# Side-chain changes in a minibinder against a Mucilaginibacter DUF4251 protein

The target is a DUF4251 domain-containing protein from Mucilaginibacter, possibly a single domain of it. Its site is a face of β-strands and adjoining loops, where small polar side chains lie among hydrophobic and charged ones.

Target sequence: MGAIGINLSFVQATKIDKKAEKVAKIKRLITSGNYVFVANYAIPMSMPARNLTSNYDVTITKDNLDVYLPYFGRAYAAPRDLTQGGLKLKTSNFDYKAVEKKKGWEINITPKDQNNPPGVKDVRSMQLSVSTDGYASLSVTSLNKQPISFNGYIDEIPKDK

The starting design is an 84-residue helical minibinder: MDLWDKVEEKLKKYGNEELVERFERIREKIEEIEPEDELQFFILAQLKFIVFLIAIAPGEQEVNDYGVEFIKLAEDILEAIKNQ

In silico complex, binder last:
Amino acid sequence: MGAIGINLSFVQATKIDKKAEKVAKIKRLITSGNYVFVANYAIPMSMPARNLTSNYDVTITKDNLDVYLPYFGRAYAAPRDLTQGGLKLKTSNFDYKAVEKKKGWEINITPKDQNNPPGVKDVRSMQLSVSTDGYASLSVTSLNKQPISFNGYIDEIPKDK
Amino acid sequence: MDLWDKVEEKLKKYGNEELVERFERIREKIEEIEPEDELQFFILAQLKFIVFLIAIAPGEQEVNDYGVEFIKLAEDILEAIKNQ
């Protein structure tokens, strides 16, 4: 009787400790501005949602924004380069603003139009919503494409990459 | 200014009084919901995407059309969460 009760209490305390560790980890990632958003699901405006099985992500550091996402939906202008697809941008010039909310975080990421880097028209601005547990939803505004959102999560940037 | 505030201003500019009042009540209900798991988080994220679409809509017709679709979807989602 007592041994079973002790084991159940230990299991519940361990779950609470792991949740608090996850919350603290997510807060550290967002406030340091050094993390990856991994996209698992795309939600286009005018097409059915799609599971993503490739490595689509957005990597954020203080000096680098690296967006590598697919695009599904309507484009308002034909791409100049026929091999151009998706939402791809790599830049060191962007604004990052994170606001803590009661139930998570809201982050605005705005690439700057300095020297018109490749992809800046496709990734005009991004709003990232993050739960305390690291689930995340990313909305992307484009100049020449319908907006699109992605569901996924944030995590530490892998050191082997 | 957050996205929801921008949308409320847009709806007041272009919307009818009923649409504005319903949007404000739904916003209050959404702000009271603390998602318990991944599914609830992403259901609420779908609402946020529609709010984003309203915020960037180019004119009165689109604002009102998206506003109506927001209310319809939001009421369905709020009922689904309530029944869990």

Binder helix 3 supplies most of the initial interface, with additions from the end of helix 2, the following loop and helix 4. Every structure and binding effect described here is computed rather than measured. Each candidate is made from, and compared with, the best design so far, called the template.

1. E31M+F49Q changes binder E31, which has a backbone hydrogen bond to target K103, and F49, which lies against target P147, I148 and S149. The pair is predicted to weaken binding and is dropped. No reliable bound arrangement emerges. Loss of aromatic packing at position 49 is a plausible cause, but the two changes are not separated.

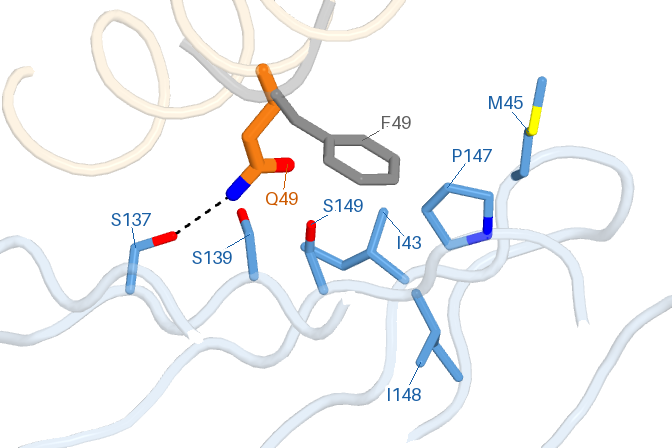
F49Q is shown near target P147, I148 and S149, with the old side chain gray, the new one orange and target residues blue. Only one of the repeated predictions is pictured each time, with dashes for its possible hydrogen bonds; the discussion ignores those that don't recur across predictions.

2. E34W+F41S replaces a loop glutamate touching target K103 and a helix 3 phenylalanine covering target S129, V130, S131, Y135 and A136. This candidate ranks far lower, and its placement on the target is uncertain. Serine probably cannot fill the space left by the ring, although the bulky tryptophan may also contribute.

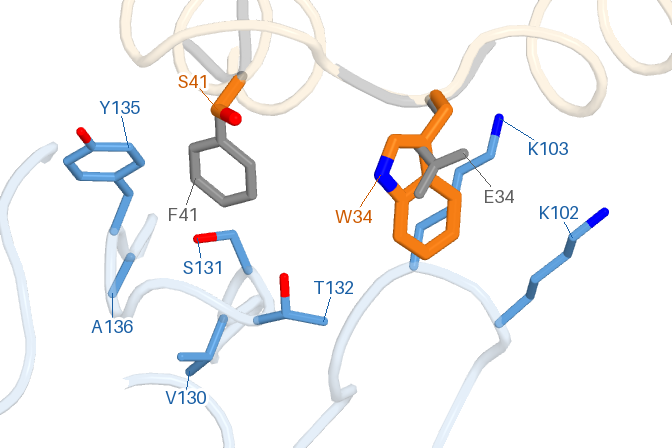
E34W+F41S is superposed on the earlier design's pose, beside target K103, V130, S131 and Y135.

3. Q40L alters a helix 3 glutamine with no persistent target contact. Predicted binding is essentially unchanged, and the template stays. The leucine also makes no lasting contact, and although binder F49 gains target M45, position 40 appears peripheral.

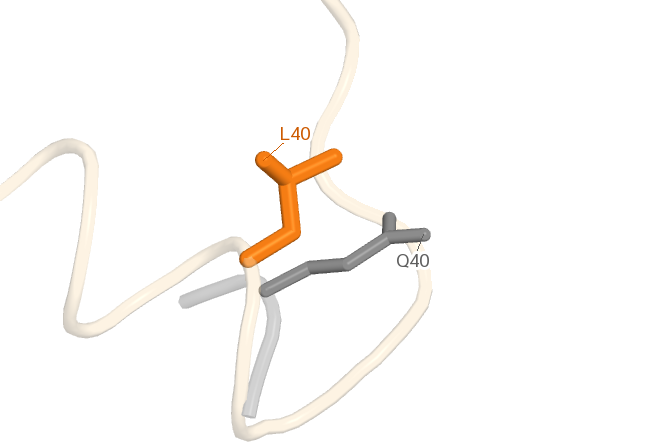
Q40L is shown with no target residue near enough to draw.

4. I77L exchanges isomeric side chains at a helix 4 position that does not engage the target. The modelled interface improves, and I77L enters the template. L77 remains out of contact, but binder Q46 gains a hydrogen bond to target S149 and binder F42 reaches target S137. Binder F49 loses target I148 and S149, and binder I33 loses its backbone bond to target K103. Altered packing between the helices may explain this indirect effect.

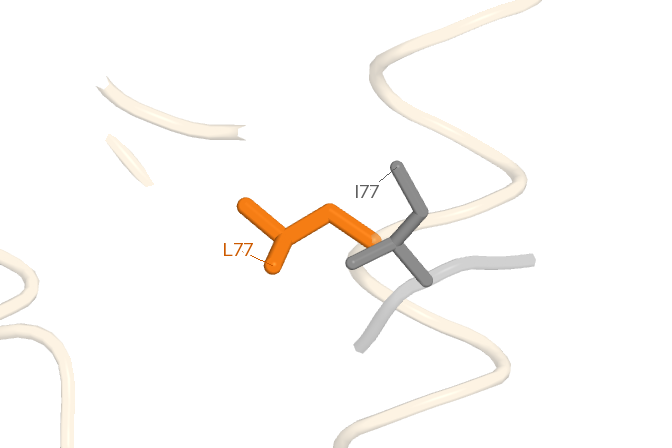
I77L is shown on the binder, with no target residue in drawing range.

5. Q61K adds a positive charge on helix 4, where the glutamine has no regular target partner. The candidate ranks about level with the template and is not retained. K61 finds no partner either. The salt bridge from binder K48 to target E106 disappears, as does the contact of binder F52 with target Q127, without evident cost.

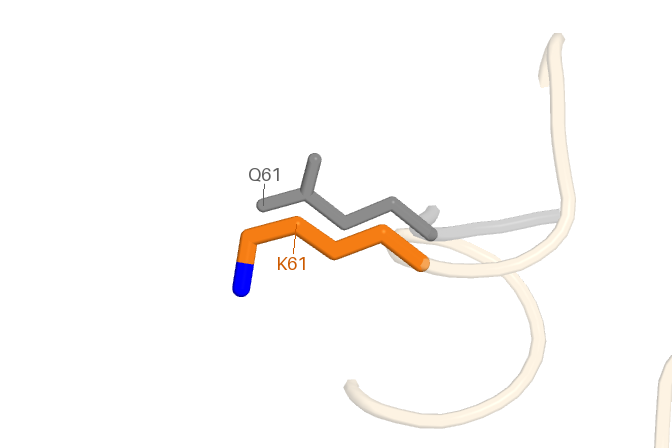
Q61K is shown without target residues, none being close enough.

6. Q46T+A80K replaces the glutamine that hydrogen bonds to target S149 and a helix 4 alanine outside the interface. The result is a much poorer predicted binder. T46 only grazes target I43, and K80 makes no lasting contact. Binder F49 regains target I148 and S149, while the K48 salt bridge is among the contacts lost. Threonine may be too short to reach S149, but A80K could share the responsibility.

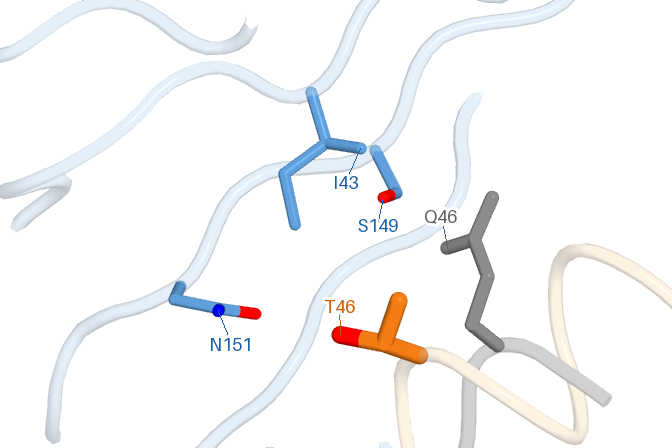
Q46T is shown with target I43, S149 and N151.

7. Q46T+Q61K again replaces the partner of target S149, now together with the noncontacting binder Q61. The combination is computed to be unfavorable. T46 again only brushes target I43, and K61 stays off the target. Since Q61K alone is neutral, the loss probably comes from threonine, which lacks glutamine's reach and is less suited to a helix.

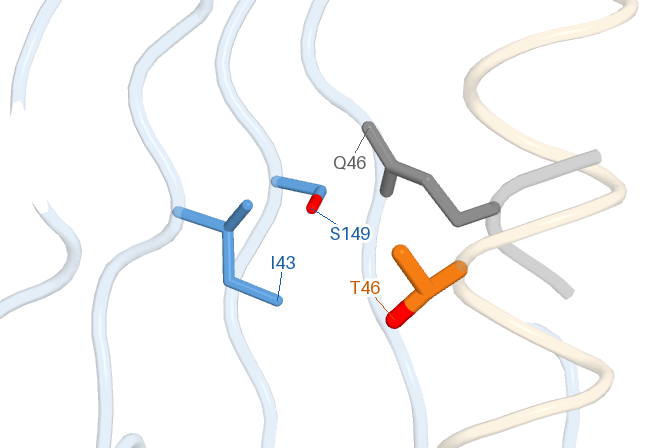
Q46T is shown beside target I43 and S149.

8. Y66V shrinks a helix 4 tyrosine that rests on target M45. The modelled interface deteriorates, so the tyrosine stays. V66 has no persistent contact, and binder Q46 loses its hydrogen bond to target S149, despite renewed packing by binder F49. A large side chain seems necessary to reach the target from here.

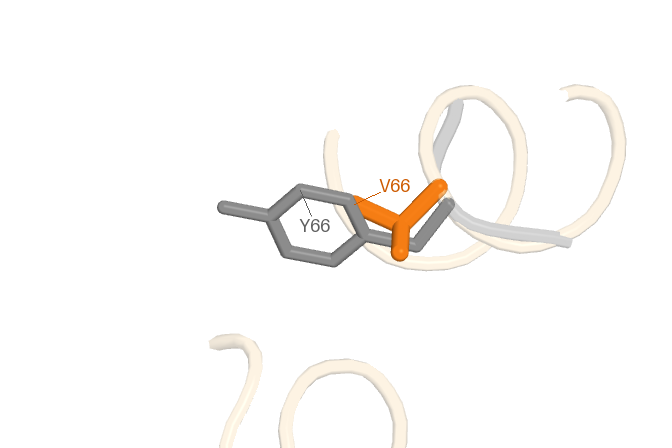
Y66V is shown with the old binder superposed on the new pose and no target residue close enough to draw.

9. F42L+L53A trims two helix 3 residues: F42 contacts target Y135, A136, S137 and N151, and L53 contacts target P147. The pair is predicted to strengthen binding, and both changes join I77L in the template. L42 keeps only N151, while A53 meets target M45. Binder F49 gains target M45 and I148, binder P35 gains target K103, and binder F41 loses target Y135 and A136. Reduced bulk may let the helix settle more favorably, though this candidate cannot show which change matters.

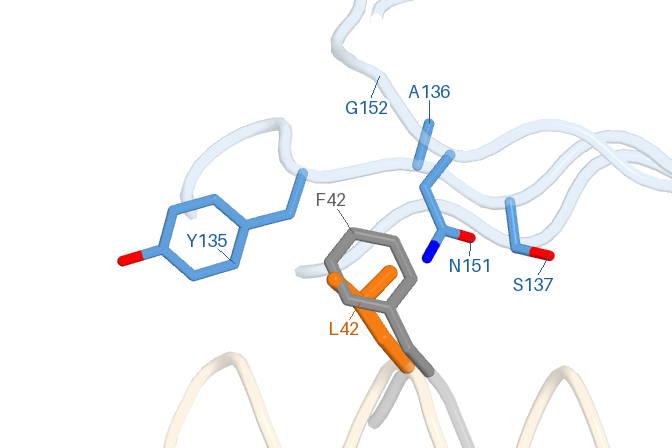
F42L is shown with target Y135, A136, S137 and N151.

10. A57K+P58S alters the loop between helices 3 and 4, where A57 has no stable contact and P58 leans on target Y76. The candidate ranks far below the template. With no dependable model of the complex, new contacts cannot be assigned. Losing proline's rigidity and packing could be responsible, as could the added lysine.

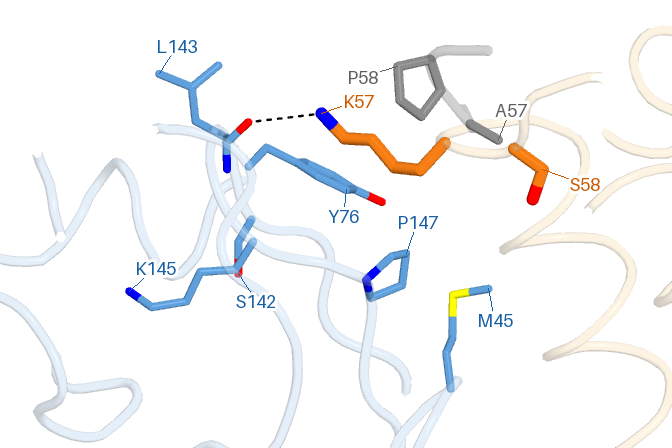
A57K+P58S is shown near target M45, Y76, K145 and P147.

11. E38Y+F41Y places tyrosines at binder E38, which touches target Y135, and F41, which covers target S129, V130 and S131. The changes are computed to be strongly unfavorable, and the binding geometry is unresolved. The site around F41 may have no room for a hydroxyl, or a ring at position 38 may crowd Y135.

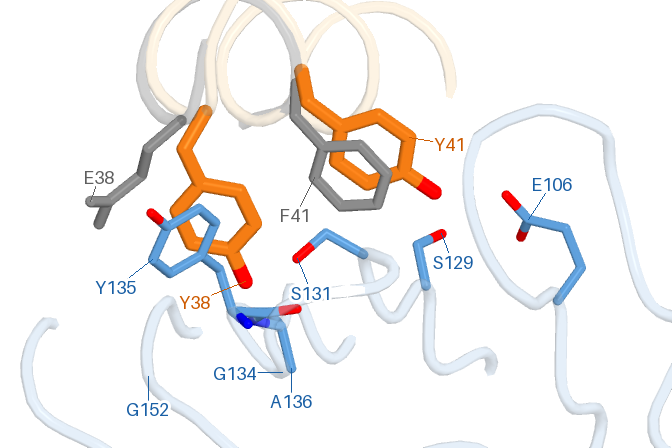
E38Y+F41Y is overlaid on the earlier design's pose, near target S129, S131, Y135 and A136.

12. F49V+Y66R removes two aromatic rings. Binder F49 contacts target M45, S139, P147, I148 and S149, while binder Y66 lies against target M45 and Y76 and hydrogen bonds to target Y76 and Q146. Predicted binding weakens sharply, and no trustworthy complex results. Both rings border M45, so stripping that hydrophobic patch is a likely cause, with each change's share unknown.

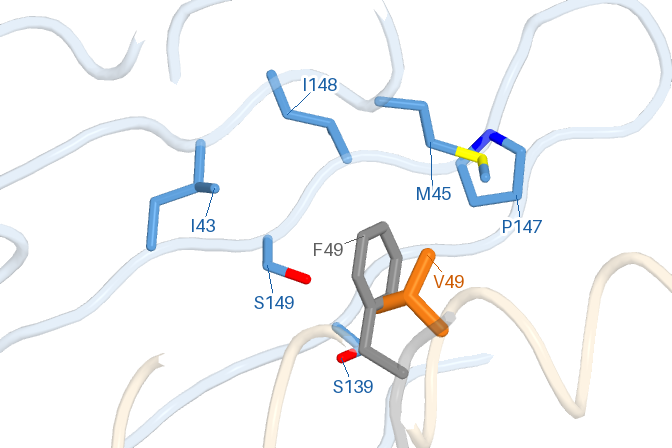
F49V is shown among target M45, S139, P147, I148 and S149.

13. Q46W+I56S changes binder Q46, which touches target I43 and hydrogen bonds to target S149, and I56, which sits on target T141. This is a poorer predicted binder. W46 keeps I43 but lacks the hydrogen bond, and S56 only skims target Y76, T141 and P147. Either the missing polar contact or the thinner hydrophobic packing could account for the decline.

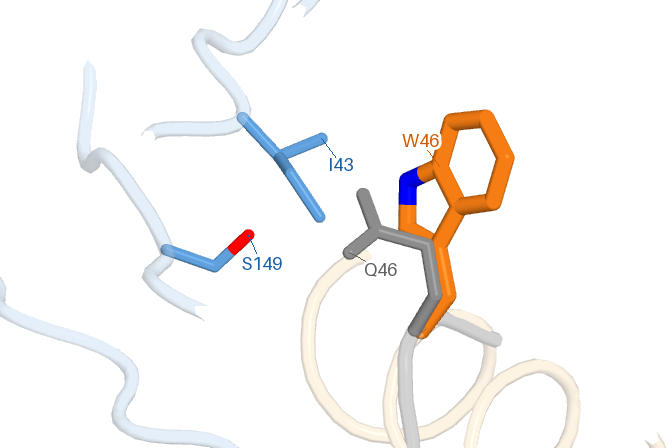
Q46W is shown next to target I43 and S149.

14. P58I changes only the loop proline that contacts target Y76. The candidate ranks much lower and cannot be placed reliably on the target. Isoleucine preserves hydrophobic character, so proline's ring shape or backbone constraint is probably what matters, which also fits candidate 10.

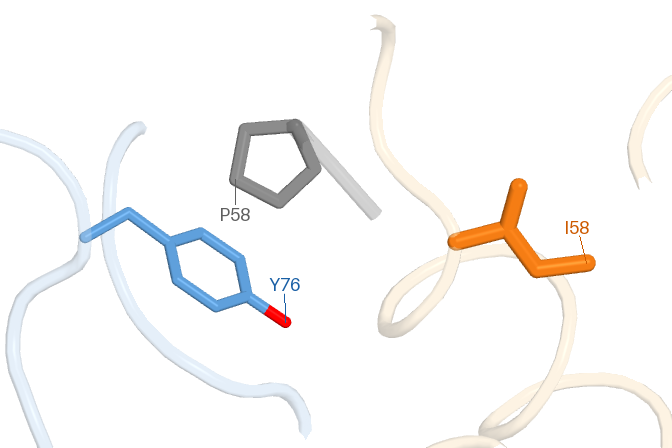
P58I is superposed on the earlier design's pose beside target Y76.

15. E62F puts an aromatic ring in place of a helix 4 glutamate lying against target Y76. The modelled interface deteriorates markedly. F62 still touches Y76, while binder A53 gains target P147 and binder F70 gains target M45. However, binder P35, L42 and Y66 lose target K103, N151 and M45, respectively. The binder may shift, but these contacts do not explain the size of the loss.

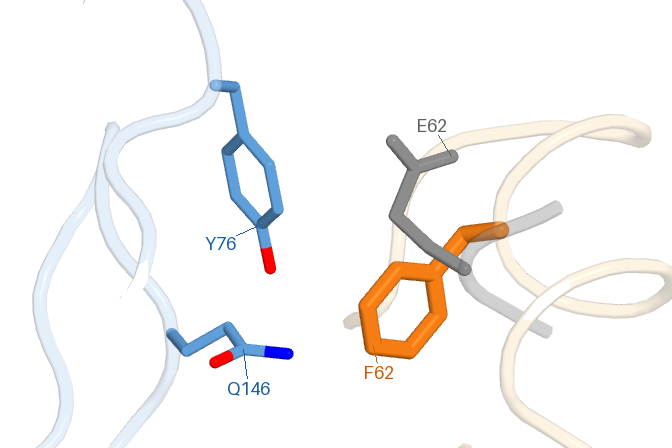
E62F is shown near target Y76 and Q146, with the old binder overlaid on the new pose.

16. K48R+P58W replaces the lysine salt-bridged to target E106 and the proline resting on target Y76. The pair is predicted to weaken binding greatly, and the bound orientation is uncertain. Arginine keeps the charge, and every other candidate lacking P58 also fares badly. The proline is therefore the likelier explanation, although K48R is not tested alone.

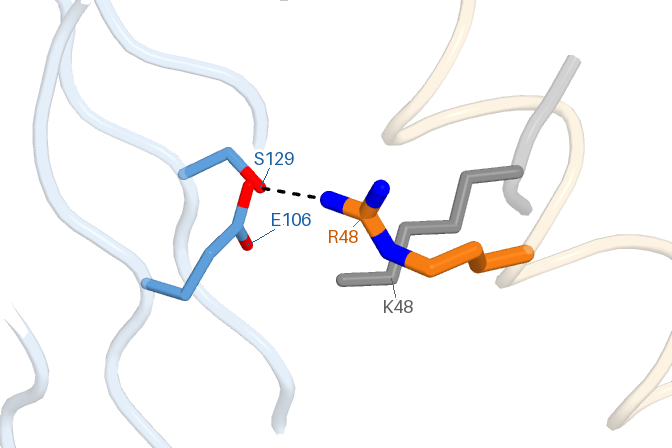
K48R is shown with target E106 and S129.

17. L42F restores the original phenylalanine where leucine touches only target N151. The ranking scarcely moves, and the template keeps L42. F42 recovers target Y135, A136 and S137, and binder F41 regains Y135 and A136, while binder P35 loses target K103. The broader contact brings no predicted benefit, which suggests that L53A supplies the gain in candidate 9.

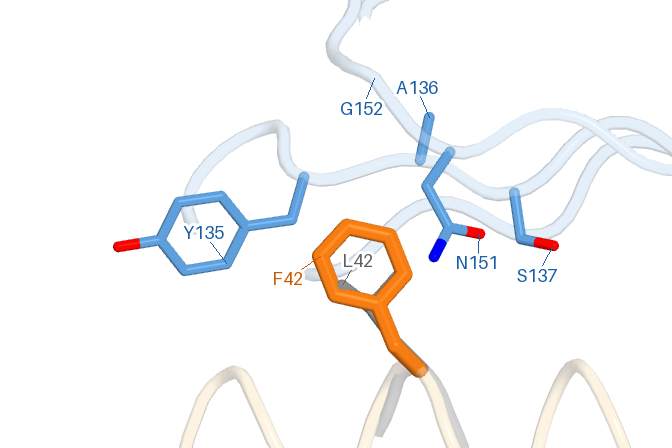
L42F is shown with target Y135, A136, S137 and N151.

The best design is candidate 9, carrying F42L+L53A+I77L. It ranks far higher than the starting design, and its interface is predicted with confidence.

Final sequence: MDLWDKVEEKLKKYGNEELVERFERIREKIEEIEPEDELQFLILAQLKFIVFAIAIAPGEQEVNDYGVEFIKLAEDLLEAIKNQ

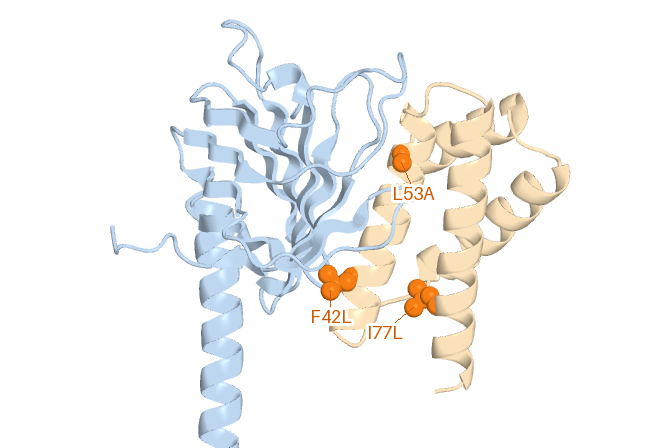
The final complex is shown with the target pale blue, the binder pale orange and the side chains changed by F42L+L53A+I77L as orange spheres.

Against this target, the predictions favor a helix that lays hydrophobic side chains across the strands: binder F41 on target S129 to S131, F49 between target M45 and P147 to S149, and F52 and I56 on target T141. Beside these they favor a long polar residue, Q46, that can hydrogen bond to target S149, and apparently a small one at position 53. Binder position 42 accepts leucine or phenylalanine. Binder K48 pairs with target E106, although that bridge can be lost without a change in rank. Outside the interface, leucine is preferred to isoleucine at binder position 77.

Around target Y76, the predictions favor proline at binder position 58, glutamate over phenylalanine at 62, and a tyrosine at 66 that both packs and hydrogen bonds. They argue against replacing that proline, shortening Y66 or giving up the Q46 hydrogen bond. Replacing binder F41 or F49 also appears unfavorable, though that evidence comes only from paired changes.